Scientist: The target is ArsD, a repressor of arsenic-resistance genes, here from Bacilli; the chain shown may be only one domain of it. The binder is a nanobody of 120 residues. Here are the sequences, each numbered straight along its chain.
Target: MMKKLELFEPAMCCSTGVCGPSVDEELLMVTSVFENFEGLDSIDASRHNLTSDPDAFVKNPTILKLLQENGNDILPITLLDGKIVKEGSYPTLEEFGKYGEVRFVVQSASSGSCCGGNNGSEGCC
Starting nanobody: QVQLQESGGGLVQAGGSLRLSCAASGSTSGIYGMGWYRQAPGKQRELVAHSDNNGLMIYADSVKGRFTISRDNAKNTVYLQMNSLKPEDTAVYYCNARSRDEYGGEIHYWGQGTQVTVSS

Modelled complex:
């Protein structure tokens, strides 16, 4: 049985968490989660934001109603099999793991920024 | 084209340990994650563990706390340390590499599989 995860996000210029000189660590985590879900058979995960995919918001009656009633400040909204499981903020890594029926573990290489250690190598600083 | 070569499988008694290795060769620059799946007779292939290029690892709930995935990026090699093995872990273990084509579409590469048999 494949679960359907849909993440509806506010307007943004880039969803990866890297937008010009700034880095959004939460969006980097979300990007990694969705890349990992892409390889799983247990979950079908998609992201939609108001800038790149406004039609997805209009076509989903649950999302459209929430936006009409609450305005855009209720974004992001997360649906699992069409049911709201999170609104107003992104799910945590633990919550994403529950949705995908897996356990996420983060290597303590989060401080690898001083050597550009984004390629999975242990950082040198 | 990516080729994956597994090693380290075999027969082990319950409670024992094995370490699987998988080396990737060929056009490896597009690989963004490597991991292990397993398939027992009469069952569907299932994820065991996966490690991406961003330091995020996934484990199936059935192996949590017993198996550890690791990578040696200099050798394009992924390892699976399997401790406290149970007869239920008996399966063919497949190495997997995830890559992307030029349009961003996902491509999976698979090894030939290595048999792990855990006797009671």
């Amino acid at each position: 049985m494949m679960k359907k995860l849909e993440l509806f996000e506010p307007a943004m210029c880039c969803s990866t968490g890297v937008c010009g000189p700034s880095v959004d660590e939460e969006l980097l985590m979300v990007t990694s989660v969705f890349e990992n879900f892409e390889g799983l058979d247990s979950i079908d995960a998609s992201r939609h934001n108001l800038t790149s995919d406004p039609d997805a918001f209009v076509k989903n009656p649950t999302i459209l109603k929430l936006l009409q009633e609450n305005g855009n400040d209720i974004l992001p909204i997360t649906l699992l099999d069409g049911k709201i499981v999170k609104e107003g903020s992104y799910p945590t890594l633990e919550e994403f793991g529950k949705y995908g029926e897996v356990r996420f573990v983060v290597q303590s290489a989060s401080s690898g920024s001083c050597c550009g250690g984004n390629n999975g190598s242990e950082g040198c600083c | 084209q990516v080729q994956l070569q597994e090693s380290g499988g075999g027969l082990v008694q319950a409670g024992g340990s094995l370490r699987l290795s998988c080396a990737a060769s060929g056009s490896t620059s597009g690989i963004y994650g490597m991991g292990w799946y397993r398939q027992a007779p009469g069952k569907q292939r299932e994820l065991v563990a996966h490690s991406d290029n961003n330091g995020l690892m996934i484990y199936a709930d059935s192996v949590k706390g017993r198996f550890t995935i690791s990578r040696d990026n200099a050798k394009n090699t992924v390892y699976l340390q399997m401790n406290s093995l149970k007869p239920e872990d008996t399966a063919v273990y497949y190495c997997n590499a995830r890559s992307r084509d030029e349009y961003g579409g996902e491509i999976h590469y698979w090894g030939q599989g290595t048999q792990v048999t855990v006797s009671s």
What does the site look like?

Colleague: It combines a strand edge with a helical, acidic face. The target's strand residues Val102 to Val106 lie beside Leu93 and the helical stretch Ser32 to Gly39, which carries Glu35 and Glu38; Leu40 and Asp41 follow in a loop. In the starting model, the nanobody's CDR2 pairs backbone to backbone with the target's Arg103, Val105 and Gln107, while its CDR3 faces Glu38. All of this, structures and stability effects alike, is calculated; no experiment stands behind it.

Scientist: The first candidate carries two substitutions, Asn54 to Gly in CDR2 and Glu106 to Ala in CDR3. How does it compare with the starting design?

Colleague: It is predicted to leave the complex about as stable as before, so the starting design remains the running best. Asn54 hydrogen-bonds to the target's Ser32, and glycine gives that up. Glu106 sits against the target's Glu38, like charge beside like. Alanine removes the charge but also most of the contact, so a gain and a loss may cancel.

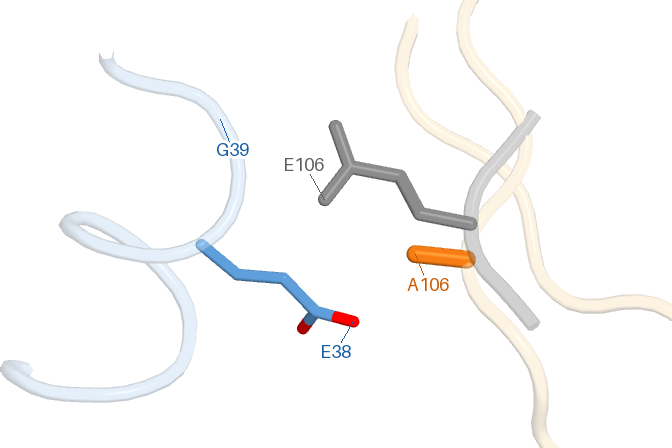
Glu106 to Ala beside the target's Glu38 and Gly39, with the old side chain gray, the new one orange and the target's residues blue. Only one of the repeated predictions is pictured each time, with dashes for its possible hydrogen bonds; some don't hold up in repeat predictions, and the text doesn't count them.

Scientist: Next, Leu56 to Thr in CDR2, alone. What happens?

Colleague: This one is predicted to destabilize the complex, and it is not kept. Leu56 fills a greasy patch formed by the target's Val33, Leu93 and Phe104, next to Ser32. Threonine is smaller and more polar, which probably suits that patch poorly. The modelled placement is too uncertain to say what threonine touches.

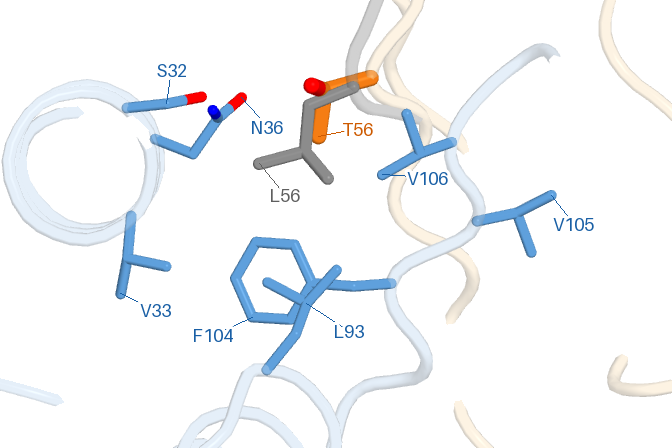
Leu56 to Thr, with the target's Ser32, Val33, Leu93 and Phe104 among the residues drawn.

Scientist: Then two CDR3 substitutions together: Arg98 to Lys and His108 to Thr.

Colleague: Predicted stability hardly moves, and the running best stays. Arg98's side chain hydrogen-bonds to the backbone of the target's Asn36; lysine only grazes Glu35 and Gly39. His108 has just a faint contact with Gly39, and threonine has none to speak of. The lost hydrogen bond seems to cost little here, though the contacts don't show why.

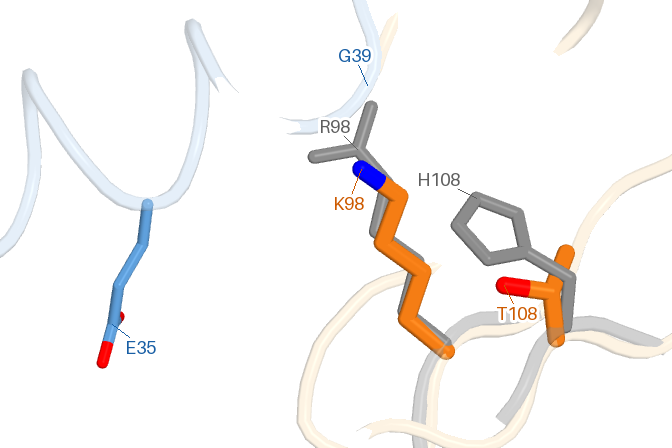
Arg98 to Lys and His108 to Thr near the target's Glu35 and Gly39, with the old binder laid onto the new pose.

Scientist: What about Tyr103 to His, also in CDR3?

Colleague: The complex is predicted to be neither stabilized nor destabilized to any real degree, so this substitution is dropped. Neither side chain makes lasting contact with the target, which fits a neutral result.

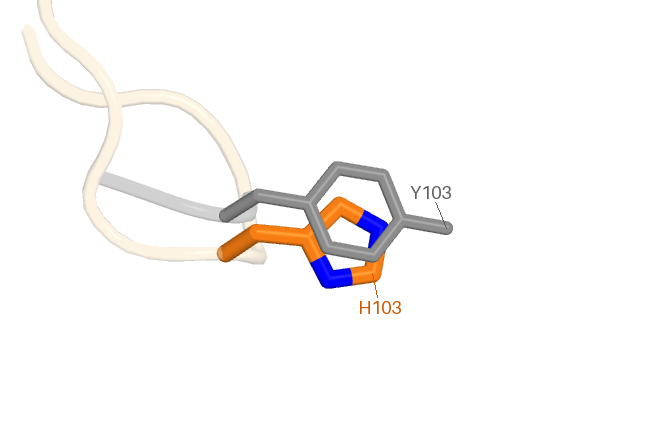
Tyr103 to His, with no target residue close enough to be drawn.

Scientist: The next candidate changes two CDR2 positions on the pairing strand, Met57 to Leu and Tyr59 to Phe.

Colleague: Together they are predicted to stabilize the complex, and both are carried forward in a new running best. The listed contacts at these positions don't change: residue 57 still pairs with the target's Val105 and lies against Val105 and Gln107, while residue 59 still pairs with Arg103 and lies against Val105. One possible reason is that both new side chains are purely hydrocarbon, which suits Val105. The pair can't be split into separate contributions.

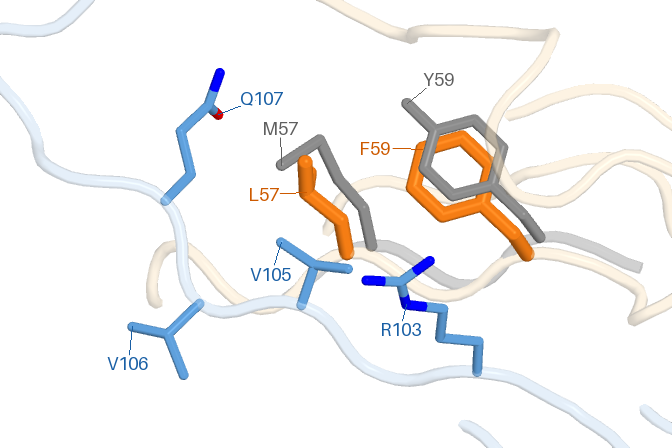
Met57 to Leu and Tyr59 to Phe along the target's Arg103, Val105, Val106 and Gln107.

Scientist: Position 106 comes up again, this time as Glu106 to Leu on its own.

Colleague: That is predicted to stabilize the complex, and Leu106 joins the running best. The negative charge beside the target's Glu38 is gone, yet leucine still rests against that residue, where alanine scarcely reached it. Relieving the repulsion while keeping the contact is a plausible reason. Elsewhere, Arg98 gains a hydrogen bond to Asn36, and Arg100 loses a salt bridge with Glu35.

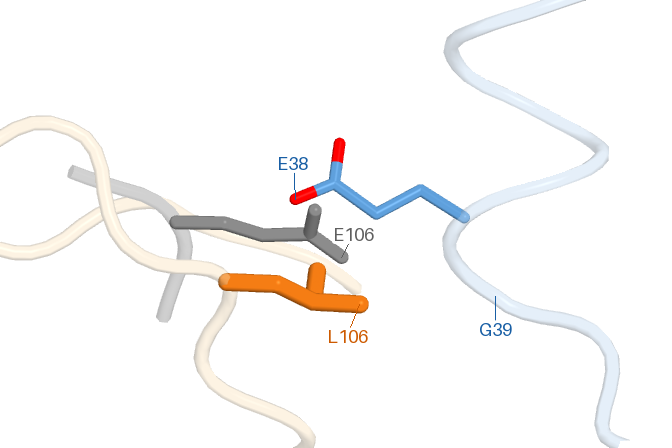
Glu106 to Leu beside the target's Glu38 and Gly39.

Scientist: With leucine now at 57, what does Leu57 to Tyr do?

Colleague: It is predicted to destabilize the complex strongly, so leucine stays. The backbone pairing with the target's Val105 survives, and tyrosine even adds a hydrogen bond to Gln107, but the side chain no longer lies against Val105. A large ring with a polar tip may simply suit this spot less well; the contacts alone don't account for so large a drop.

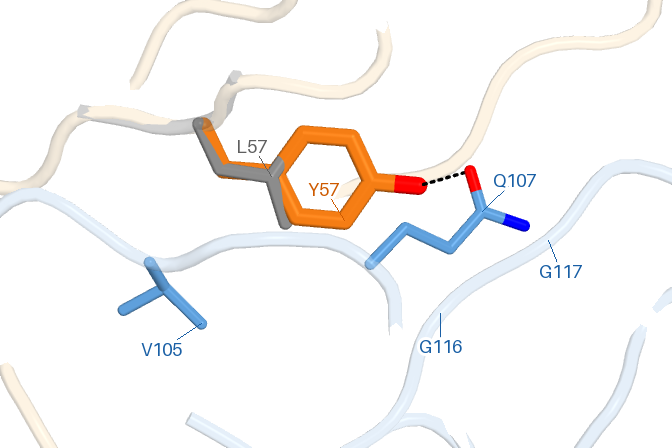
Leu57 to Tyr near the target's Val105, Gln107, Gly116 and Gly117, with the old binder laid onto the new pose.

Scientist: And a smaller greasy side chain there, Leu57 to Val?

Colleague: Also predicted to destabilize the complex, though less severely than tyrosine, and again leucine is retained. Valine keeps the backbone pairing and its contact with the target's Gln107 but, like tyrosine, loses the side-chain contact with Val105. Being shorter, it probably fills the space less well.

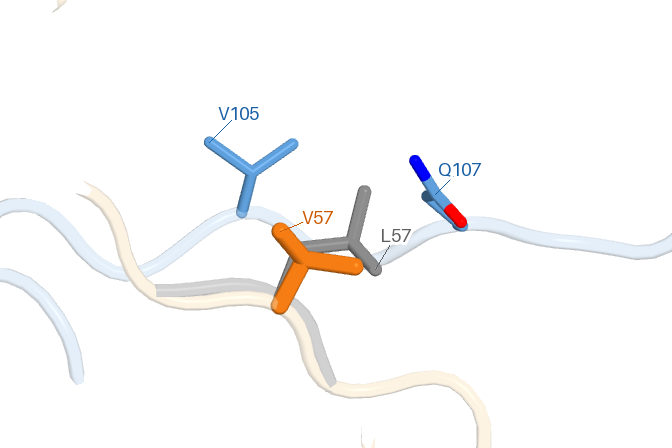
Leu57 to Val near the target's Val105 and Gln107.

Scientist: One position along, still in CDR2: Ile58 to Met.

Colleague: This candidate is predicted to stabilize the complex by a large margin, and Met58 goes into the running best. Isoleucine lies against the target's Leu40, Val102 and Phe104; methionine keeps all three and adds Asn36. A longer, unbranched side chain could plausibly reach more of this mostly greasy pocket. Other contacts shift too: Tyr32 now touches Glu35, and Arg45 forms a salt bridge with Asp41, while Asn54 loses its hydrogen bond to Ser32.

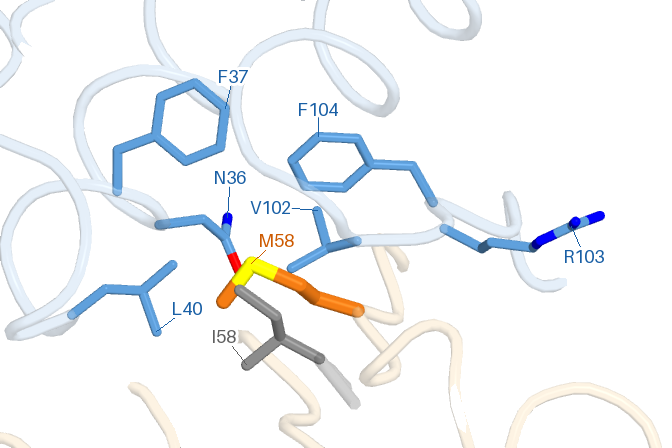
Ile58 to Met among the target's Asn36, Leu40, Val102 and Phe104, with other nearby residues drawn.

Scientist: Back in CDR3, how does His108 to Gln fare?

Colleague: No meaningful change in stability is predicted, and histidine stays. His108 rests against the target's Gly39, whereas glutamine's side chain hydrogen-bonds to that glycine's backbone. The salt bridge between Arg45 and the target's Asp41 disappears, so the new bond may be offset by that loss.

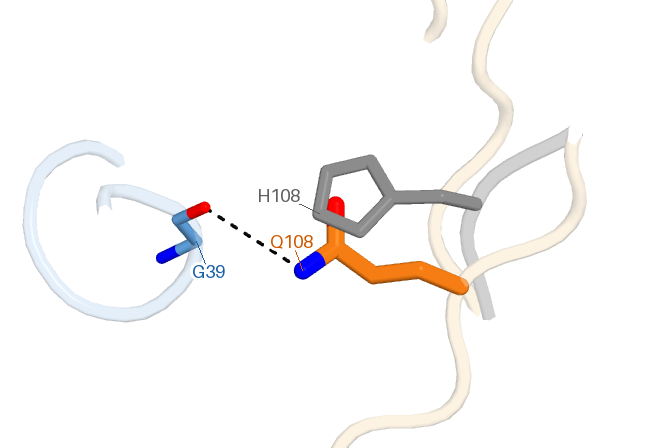
His108 to Gln beside the target's Gly39.

Scientist: Tyr103 to His is tried again on the updated running best. Does the new background matter?

Colleague: Apparently not: predicted stability is again about level, and tyrosine stays. As before, neither side chain meets the target.

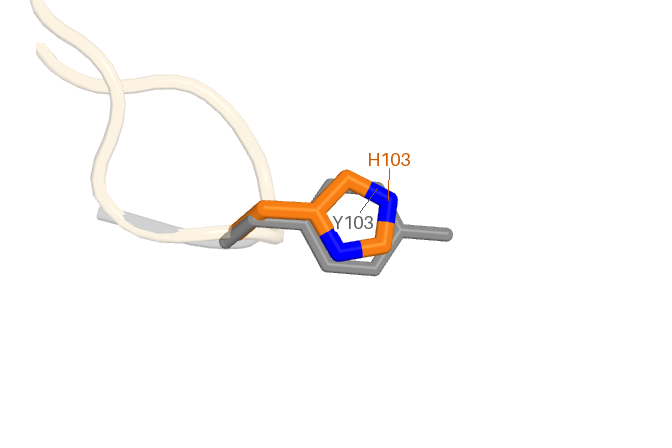
Tyr103 to His in the updated design, with no target residue close enough to be drawn.

Scientist: Next is a pair, Tyr32 to Asn in CDR1 and His50 to Ser in CDR2.

Colleague: The pair is predicted to destabilize the complex, and neither substitution is kept. Tyr32 lies against the target's Glu35, and asparagine loses that contact. Residue 50 only skims Asn36 either way. Arg98 also loses its hydrogen bonds to the backbone of Glu35 and Asn36. The smaller Asn32 is a reasonable suspect, but the two changes aren't separated.

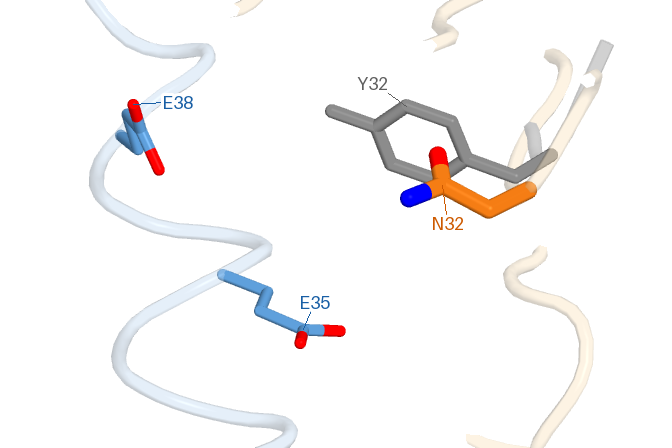
Tyr32 to Asn near the target's Glu35 and Glu38.

Scientist: Another pair: Phe59 to Leu and Arg98 to Ser.

Colleague: Predicted to destabilize the complex; the running best is unchanged. Leu59 keeps both the pairing with the target's Arg103 and the contact with Val105. Ser98, however, loses the hydrogen bonds to the backbone of Glu35 and Asn36 and the contact with Gly39. Serine is short and uncharged, so its loss of reach near this acidic face may be the problem, though the pairing of edits leaves that unproven.

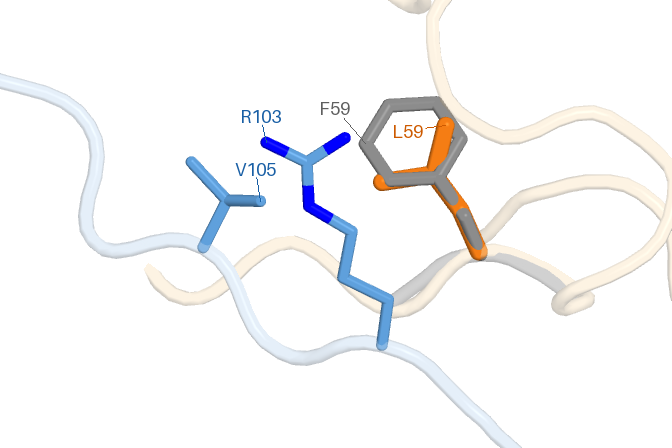
Phe59 to Leu near the target's Arg103 and Val105.

Scientist: Gly55 to Asn with Arg100 to Phe?

Colleague: That combination is likewise predicted to destabilize the complex, and it is set aside. Asn55 keeps the backbone pairing with the target's Gln107 and touches its side chain as well. Arg100 makes salt bridges with Glu35 and Glu38, and phenylalanine, having no charge, can't replace them. That is the likelier cause, but neither change is tested alone.

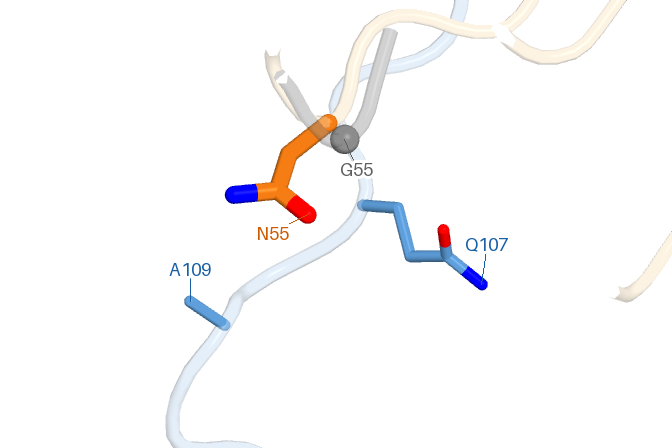
Gly55 to Asn near the target's Gln107 and Ala109.

Scientist: And Asn53 to His with Phe59 to Val?

Colleague: The prediction is close to neutral, so the running best stands. His53 just grazes the target's Glu35, where asparagine makes no lasting contact. Val59 keeps the pairing with Arg103 but loses the contact with Val105. New contacts between the nanobody's Asp61 and the target's Glu101 may make up for that.

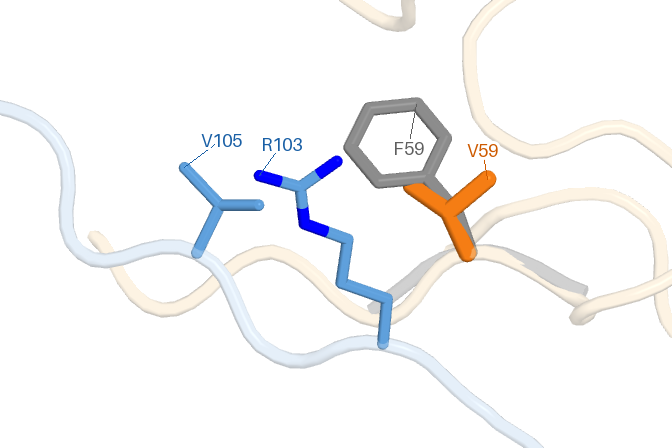
Phe59 to Val near the target's Arg103 and Val105.

Scientist: That was the last candidate. Which design comes out on top?

Colleague: The one carrying Met57 to Leu, Ile58 to Met, Tyr59 to Phe and Glu106 to Leu. It is predicted to be far more stable in complex than the starting design, with a confidently modelled interface. Whether it really binds is unknown.
Final nanobody: QVQLQESGGGLVQAGGSLRLSCAASGSTSGIYGMGWYRQAPGKQRELVAHSDNNGLLMFADSVKGRFTISRDNAKNTVYLQMNSLKPEDTAVYYCNARSRDEYGGLIHYWGQGTQVTVSS

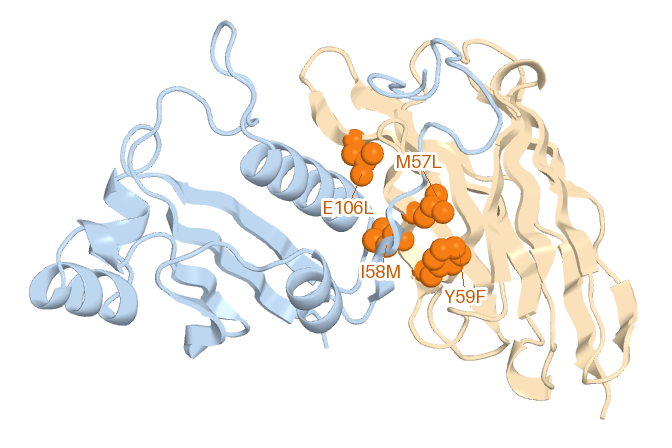
The whole final complex, target pale blue and binder pale orange, with the side chains that differ from the start as orange spheres.

Scientist: So what does this target want from a binder?

Colleague: The predictions favor a CDR2 strand that pairs with the target's 103 to 107 edge and carries greasy side chains of the right shape. Position 56 wants leucine rather than threonine. Position 57 favors leucine; valine and tyrosine both keep the pairing yet do worse, so pairing isn't enough. Position 58 gives the clearest single gain, with methionine well ahead of isoleucine. Position 59 looks more forgiving: phenylalanine serves well, and valine came out level alongside another change.

Scientist: And on the acidic side?

Colleague: Avoid a negative charge at 106, beside the target's Glu38; leucine is favored, while alanine, tested with another change, brought no gain. Arginine at 100 suits Glu35 and Glu38, and tyrosine at 32 seems worth keeping, though both lessons rest on paired substitutions. At 98, arginine is the safe choice: lysine was tolerated in one pair, while serine appeared in a losing one. Position 108 accepts glutamine in place of histidine, and 103, away from the target, seems to matter little.